Redesigning a minibinder for an archaeal HTH bat-type protein

The starting design is a helical minibinder of 89 residues that lays its third helix against the target, an HTH bat-type domain-containing protein from a Euryarchaeota archaeon. All structures and binding effects here are computed, and none has been tested experimentally.

Target sequence: MSSLRFLQLKATPEQAKLLPGNQLMDIFDQFETISTISIKGVFPELLFRVTFKNPKALEQFDQLAAFEITEILEKNDVSALLTAYTKGPVPMLIHSNPETWIHTPSTISKHSGLFLTVLGTTKGLKKFRDEILQLLPPSIKISISKNLKGRSIAAPKLPKRRGEIVRIAVKNGYYQSPRKCKQRDLAEILGIKQGTVAEHLQYAESSIMSSWVNQSK

Starting binder: MEELKEKIRKFLKKVGFTDKEAESIVEEVEEFINGIKKPKENDYMNVYAMIFLYVRKKHGIDTDKFKDEFNELKETLKKFFKKYAEENQ

This is the structural model for those sequences.
Amino acid sequence: MSSLRFLQLKATPEQAKLLPGNQLMDIFDQFETISTISIKGVFPELLFRVTFKNPKALEQFDQLAAFEITEILEKNDVSALLTAYTKGPVPMLIHSNPETWIHTPSTISKHSGLFLTVLGTTKGLKKFRDEILQLLPPSIKISISKNLKGRSIAAPKLPKRRGEIVRIAVKNGYYQSPRKCKQRDLAEILGIKQGTVAEHLQYAESSIMSSWVNQSK
Amino acid sequence: MEELKEKIRKFLKKVGFTDKEAESIVEEVEEFINGIKKPKENDYMNVYAMIFLYVRKKHGIDTDKFKDEFNELKETLKKFFKKYAEENQ
Repeated sequence: MSSLRFLQLKATPEQAKLLPGNQLMDIFDQFETISTISIKGVFPELLFRVTFKNPKALEQFDQLAAFEITEILEKNDVSALLTAYTKGPVPMLIHSNPETWIHTPSTISKHSGLFLTVLGTTKGLKKFRDEILQLLPPSIKISISKNLKGRSIAAPKLPKRRGEIVRIAVKNGYYQSPRKCKQRDLAEILGIKQGTVAEHLQYAESSIMSSWVNQSK
Repeated sequence: MEELKEKIRKFLKKVGFTDKEAESIVEEVEEFINGIKKPKENDYMNVYAMIFLYVRKKHGIDTDKFKDEFNELKETLKKFFKKYAEENQ
């Protein structure tokens, strides 16, 4: 009877620069692999969510030899959801093993480096680990466990106005430690009473914190 | 490039590919390499993985019997990409 575990790999930004996908750190703020779509030969087609400062990032991505965009599902000035074939060694190795699957969170960014999550059987994950270690610098750490670390949590939906107030609060450092502004400052920026800001933030906090507790355990 | 392609053909035929199969894989490798705008030494990893997985597709998941052949291929690719990256700065 096979039991499923998670293989998780972390590389710092400096370590990630040594890997074949490091160009993604220069192109995107964050590059996230969400799921597998299909396979052609040995090349998997994957679903990606990407963020950037400028939509020209997608043109730079399209020029990479290791990627072939197949569909752009969503796009705005700072993000996109897209599918692409990849010739990246990591996704190819994962997909070629019938007992391993890419899983969230799997991201690369300039600020956090590489974080990879692979779901699989102990047998499958050990074989993948042995194969990827032949390609990676020996300093990169890999773990296999039953516990998924860094689990993705869906943000609760907030009413449009409440969401706008939260974004402005975050932007102005209200939720930093220590806080960089007061609710009165937010009220002035928004042109509303401080009590209204307090009420919106209280409801938002309740929704977000409840959602985190419910999804994290 | 032509020297690398011949070494890859020789490797593929040594591990059991026909001339036709080997040439198809070599053409995919060449196309990938030619498409790289700013080659780097670690680009060898993409090519190594491509070839490794074609061998796995043909022979099944356990390819340990070709370990020495793969080590030789990996070193050949590392040497090629080191030179290729330097020449295409």

Along that helix, binder Met45, Ala49, Phe52 and Leu53 cover a greasy surface that includes target Pro20, Pro89, Leu93 and Leu135. Binder Asn42 and Asn46 hydrogen-bond to the target's backbone, and Arg56 forms a salt bridge with target Glu131. Each mutant is built on the incumbent, the best design so far. Substituted residues always belong to the binder.

What happens with aspartate in place of Glu28, Phe32 and Asn46? Predicted binding is greatly reduced, and the mutant finds no reliable pose. Glu28 originally rests on target Phe43, Phe32 covers target Ala65, Ala66 and Lys87, and Asn46 bonds to that lysine's backbone. Aspartate lacks both an aromatic surface and a side-chain hydrogen-bond donor, either of which could matter.

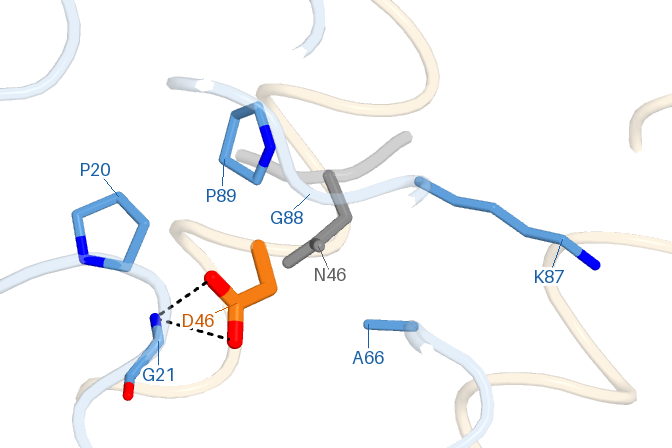
Aspartate in place of Asn46 near target Lys87, Gly88 and Pro89, with the old side chain gray, the new one orange and target residues blue. Dashes in these pictures mark polar contacts in a single prediction; a bond that most other predictions lack is treated as absent in the text.

How about glutamate in place of Lys40, asparagine in place of Lys57 and arginine in place of Lys74? This mutant is predicted to bind better and becomes the incumbent, carrying all three forward. Glu40 keeps a hydrogen bond to target Asn22, Asn57 stays marginal, and Arg74 loses the lysine's bond to the backbone of target Gln134. The gain may come indirectly: binder Tyr48 now bonds to target Gln134, Arg56 bonds to the backbone of target Ser96, and Asn42 rests on target Pro20, though some packing elsewhere is lost.

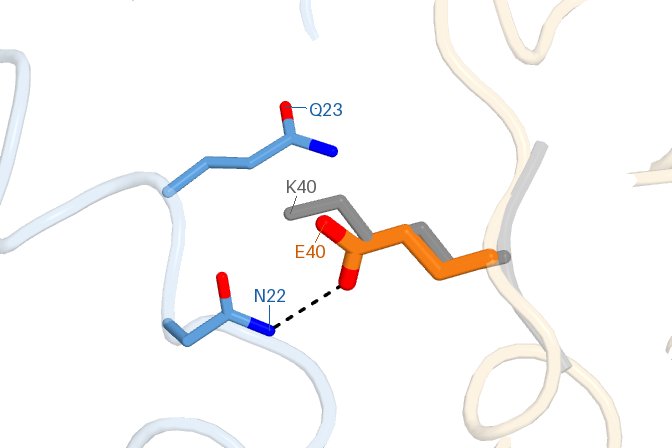
Glutamate in place of Lys40, beside target Asn22 and Gln23.

What do tyrosine in place of Phe52 and methionine in place of Leu53 do? The pair scores below the incumbent. Tyr52 still lies against target Leu93 and Glu131 and adds a hydrogen bond to the latter, while Met53 keeps leucine's neighbors, target Val42, Met92, Leu93 and Ser96. Binder Arg56 loses its backbone bond to that serine, but the contacts offer no clear explanation.

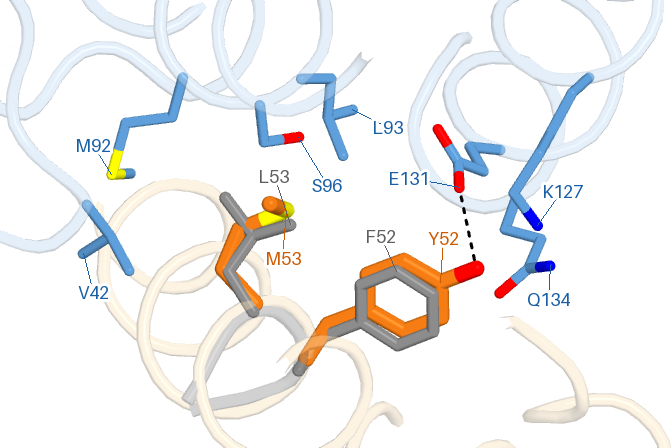
Tyrosine in place of Phe52 and methionine in place of Leu53, with target Val42, Met92, Leu93 and Glu131.

What follows from threonine in place of Glu40, tyrosine in place of Asn42 and lysine in place of Met45? Predicted binding drops sharply. Thr40 lets go of target Asn22. Tyr42 merely leans on target Leu18, where asparagine bonds to the backbone of Lys17, Leu18 and Leu19. Lys45 gains a backbone bond to target Leu135 but brings charge between that leucine and Pro20, probably a poor trade.

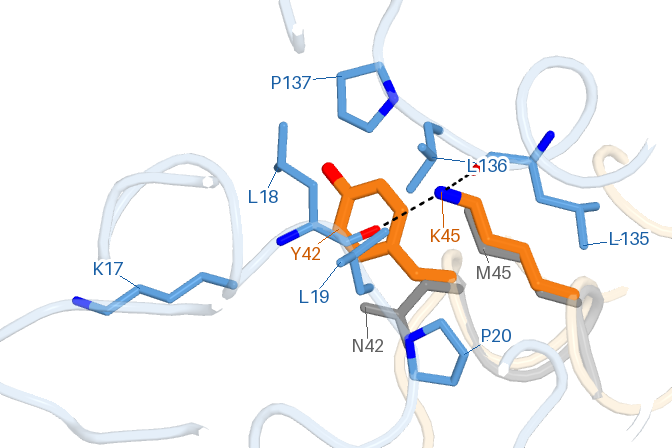
Tyrosine in place of Asn42 and lysine in place of Met45, near target Leu18, Pro20 and Leu135.

And valine in place of Asn42, with tyrosine in place of both Ala49 and Leu53? The mutant scores far below the incumbent and has no dependable docking position. Valine's side chain cannot make asparagine's hydrogen bonds, and the large rings may crowd the places where alanine meets target Pro89 and leucine meets target Met92 and Leu93.

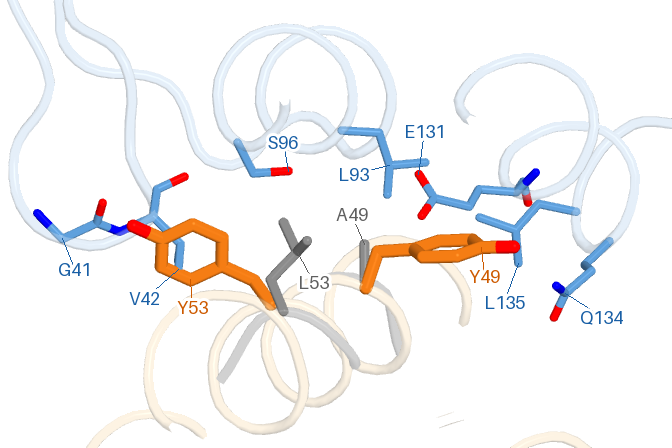
Tyrosine in place of Ala49 and Leu53, laid onto the earlier design's pose near target Val42, Leu93 and Leu135.

What about phenylalanine in place of Tyr48 and asparagine in place of Arg74? It is predicted to bind much worse. Without its hydroxyl, residue 48 cannot hydrogen-bond to target Gln134, and it also slips off target Leu135. The shorter Asn74 loses even arginine's light touch on those two, so this edge of the interface is probably left poorly held.

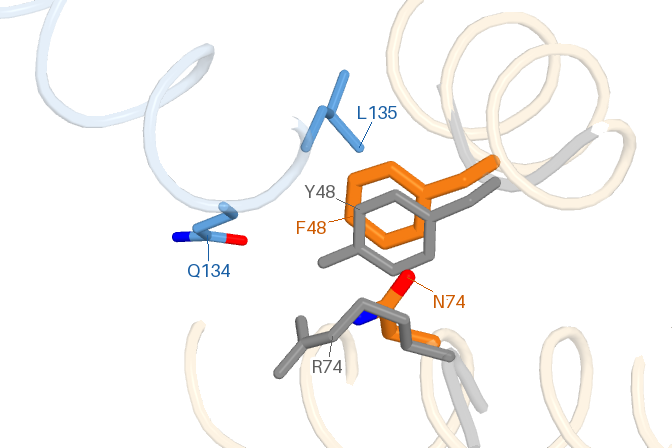
Phenylalanine in place of Tyr48 and asparagine in place of Arg74, with target Gln134 and Leu135.

How does the binder respond to glutamate in place of Asn42, serine in place of Tyr44 and aspartate in place of Phe52? Predicted binding falls steeply, leaving the pose uncertain. Tyr44 only grazes target Leu135, so the other substitutions are likelier causes. Glutamate cannot donate asparagine's hydrogen bonds, and Asp52 would trade a ring on target Leu93 for a negative charge beside target Glu131.

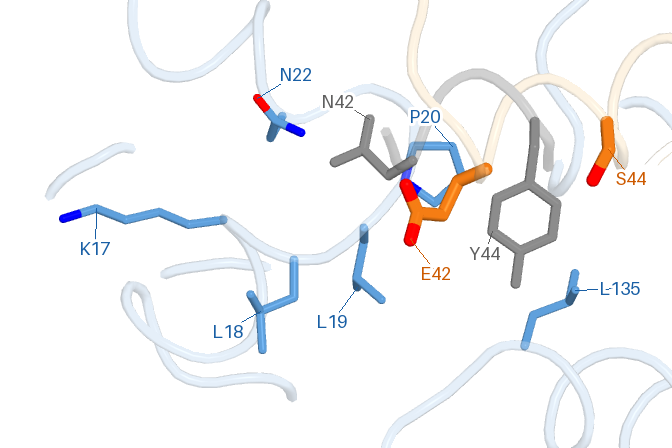
Glutamate in place of Asn42 and serine in place of Tyr44, near target Lys17, Leu18, Leu19 and Leu135.

What comes of aspartate in place of Glu40, alanine in place of Met45 and proline in place of Tyr48? The result scores far lower, with no settled pose. Aspartate may fall short of target Asn22, alanine offers little of methionine's coverage of target Pro20 and Leu135, and proline removes the hydroxyl that bonds to target Gln134 while possibly kinking the helix.

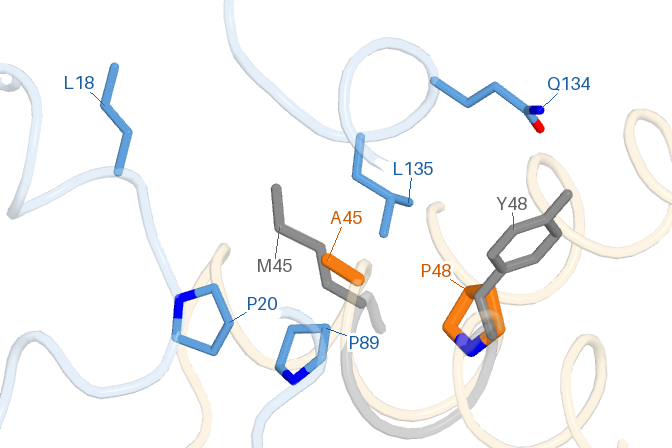
Alanine in place of Met45 and proline in place of Tyr48, laid onto the earlier design's pose near target Pro20, Gln134 and Leu135.

How does leucine fare in place of both Asn42 and Tyr44? Predicted binding is heavily reduced, and no convincing complex emerges. Leucine is close to asparagine in size but has no amide to offer the target's backbone. Since Tyr44 makes so little contact, the missing hydrogen bonds are the likelier cause.

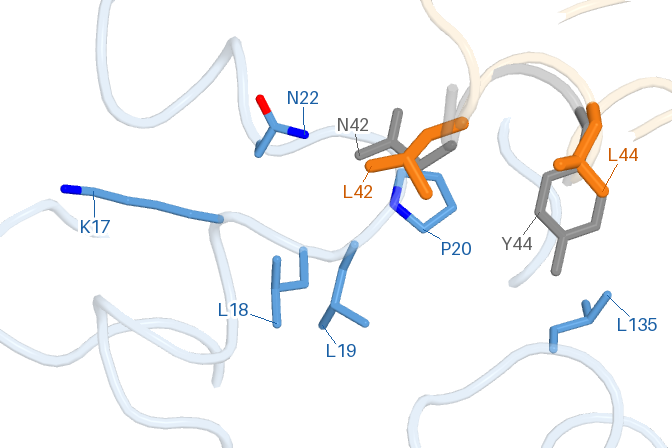
Leucine in place of Asn42 and Tyr44, with target Lys17, Leu18, Leu19 and Leu135.

What is the effect of tryptophan in place of Met45 and valine in place of Met50? The mutant is predicted to bind far worse, without a trustworthy pose. Both remain hydrophobic, which points to shape. Tryptophan may be too bulky between target Pro20 and Leu135, while valine may not reach target Phe43 as methionine does, and suits a helix less well.

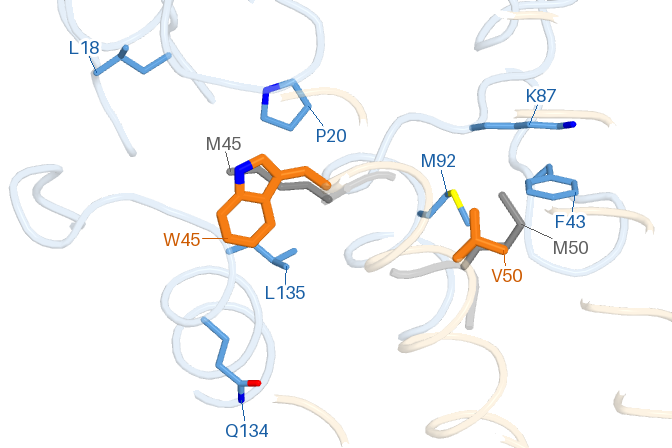
Tryptophan in place of Met45 and valine in place of Met50, near target Pro20, Phe43 and Leu135.

What about arginine in place of Glu28 and isoleucine in place of Ala49? Predicted binding is essentially unchanged, so the incumbent stays. Isoleucine extends alanine's contact with target Pro89 to Met92, Leu93 and Leu135. However, Arg28 only brushes target Phe43, binder Leu53 comes off target Leu93, and Arg56 loses its backbone bond to target Ser96. Gains and losses may cancel.

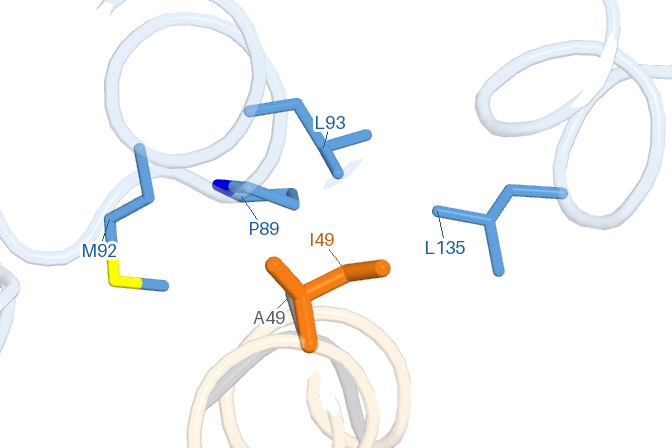
Isoleucine in place of Ala49, among target Pro89, Met92, Leu93 and Leu135.

And methionine in place of Tyr54, with tryptophan in place of Arg74? This pair scores far below the incumbent, and its placement is unreliable. It removes the ring resting on target Val42 and puts a rigid, bulky group where a flexible one skims target Gln134 and Leu135. Such modest contacts do not readily explain so large a drop.

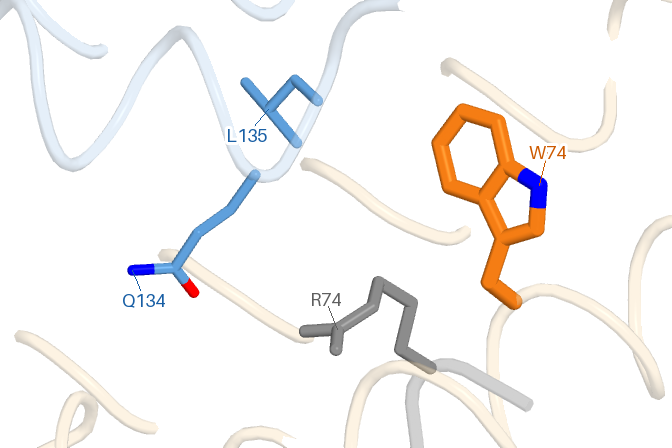
Tryptophan in place of Arg74, beside target Gln134 and Leu135.

What happens with phenylalanine in place of both Gly35 and Asn42, plus methionine in place of Ile36? Predicted binding is much reduced, with no well-defined pose. Gly35 and Ile36 sit at the fringe near target Ala65, where a new ring might clash. Phe42 again removes the amide that grips the target's backbone, a feature of every mutant so far at that position.

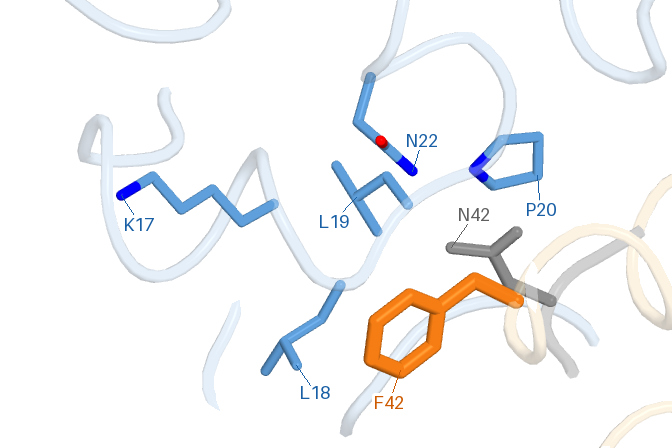
Phenylalanine in place of Asn42, near target Lys17, Leu18, Leu19 and Pro20.

How about valine in place of Glu28 and lysine in place of Glu40? The binder is predicted to bind far worse, and it docks differently. Residue 28 moves from target Phe43 to Ala65, Ala66 and Lys87, while Lys40 loses hold of target Asn22. Lysine does make that bond in the starting design, so valine may be behind the shift.

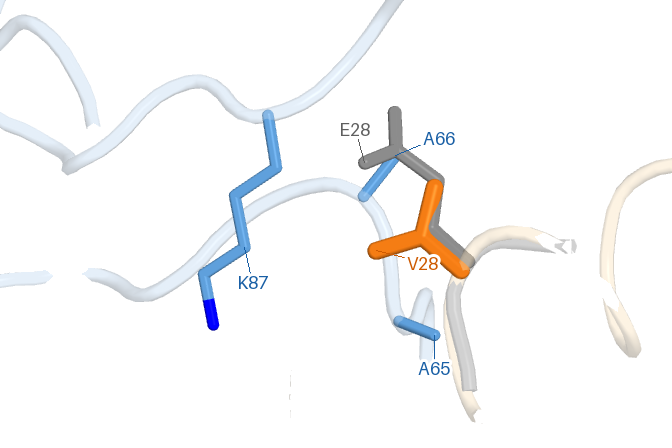
Valine in place of Glu28 near target Ala65, Ala66 and Lys87, with the old binder laid onto the new pose.

What do tyrosine in place of Phe52 and lysine in place of Asn71 bring? Predicted binding is improved, and both enter the new incumbent. Tyr52 keeps the ring against target Leu93 and adds a hydrogen bond to target Glu131, while residue 71 has no lasting target contact before or after. Binder Arg74 takes over the bond to target Gln134 from Tyr48, and Tyr44 settles onto target Leu135. The hydroxyl plausibly helps, which would implicate Met53 in the earlier Tyr52 mutant, though neither pairing isolates it.

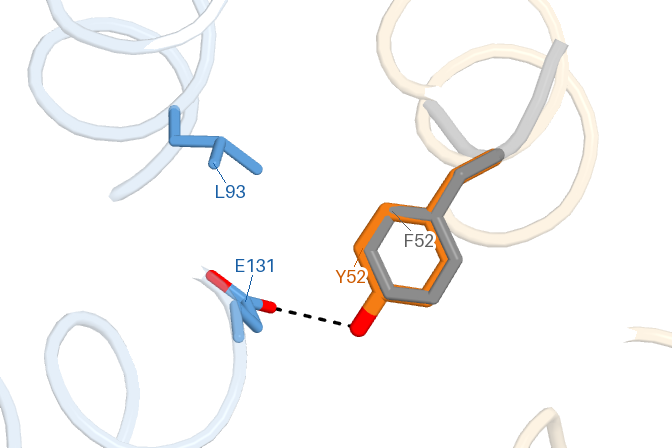
Tyrosine in place of Phe52, with target Leu93 and Glu131.

That mutant is the best design overall. With Glu40, Tyr52, Asn57, Lys71 and Arg74, it is predicted to bind far better than the start, through a confidently modeled interface.

Final binder: MEELKEKIRKFLKKVGFTDKEAESIVEEVEEFINGIKKPEENDYMNVYAMIYLYVRNKHGIDTDKFKDEFKELRETLKKFFKKYAEENQ

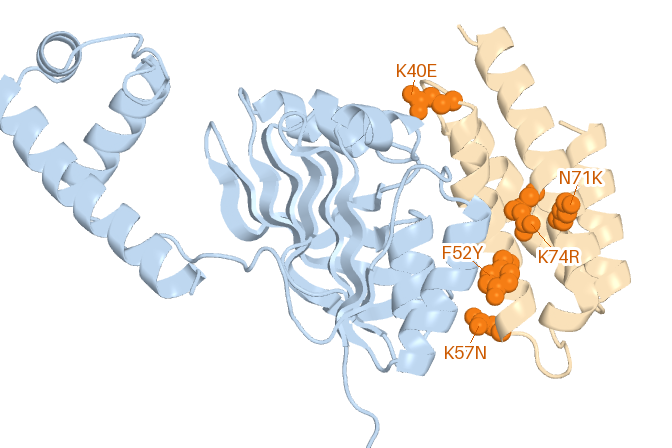
The final complex, with the target pale blue, the binder pale orange and side chains that differ from the start as orange spheres.

For this target, the predictions favor a helix with well-fitted hydrophobic side chains: Met45 on target Pro20 and Leu135, alanine or perhaps isoleucine at 49 on target Pro89, and Leu53 on target Val42, Met92 and Leu93. Binder Phe32, Met50 and Tyr54 extend that packing. Around it they favor polar partners: Asn42 and Asn46 for the target's backbone, Glu40 for target Asn22, Tyr52 and Arg56 for target Glu131, and Tyr48 or Arg74 for target Gln134. Although substitutions were only tried in combination, the predictions argue against replacing Asn42, putting charge on the hydrophobic face, forcing large rings into positions 45, 49 or 53, or placing proline in the binding helix.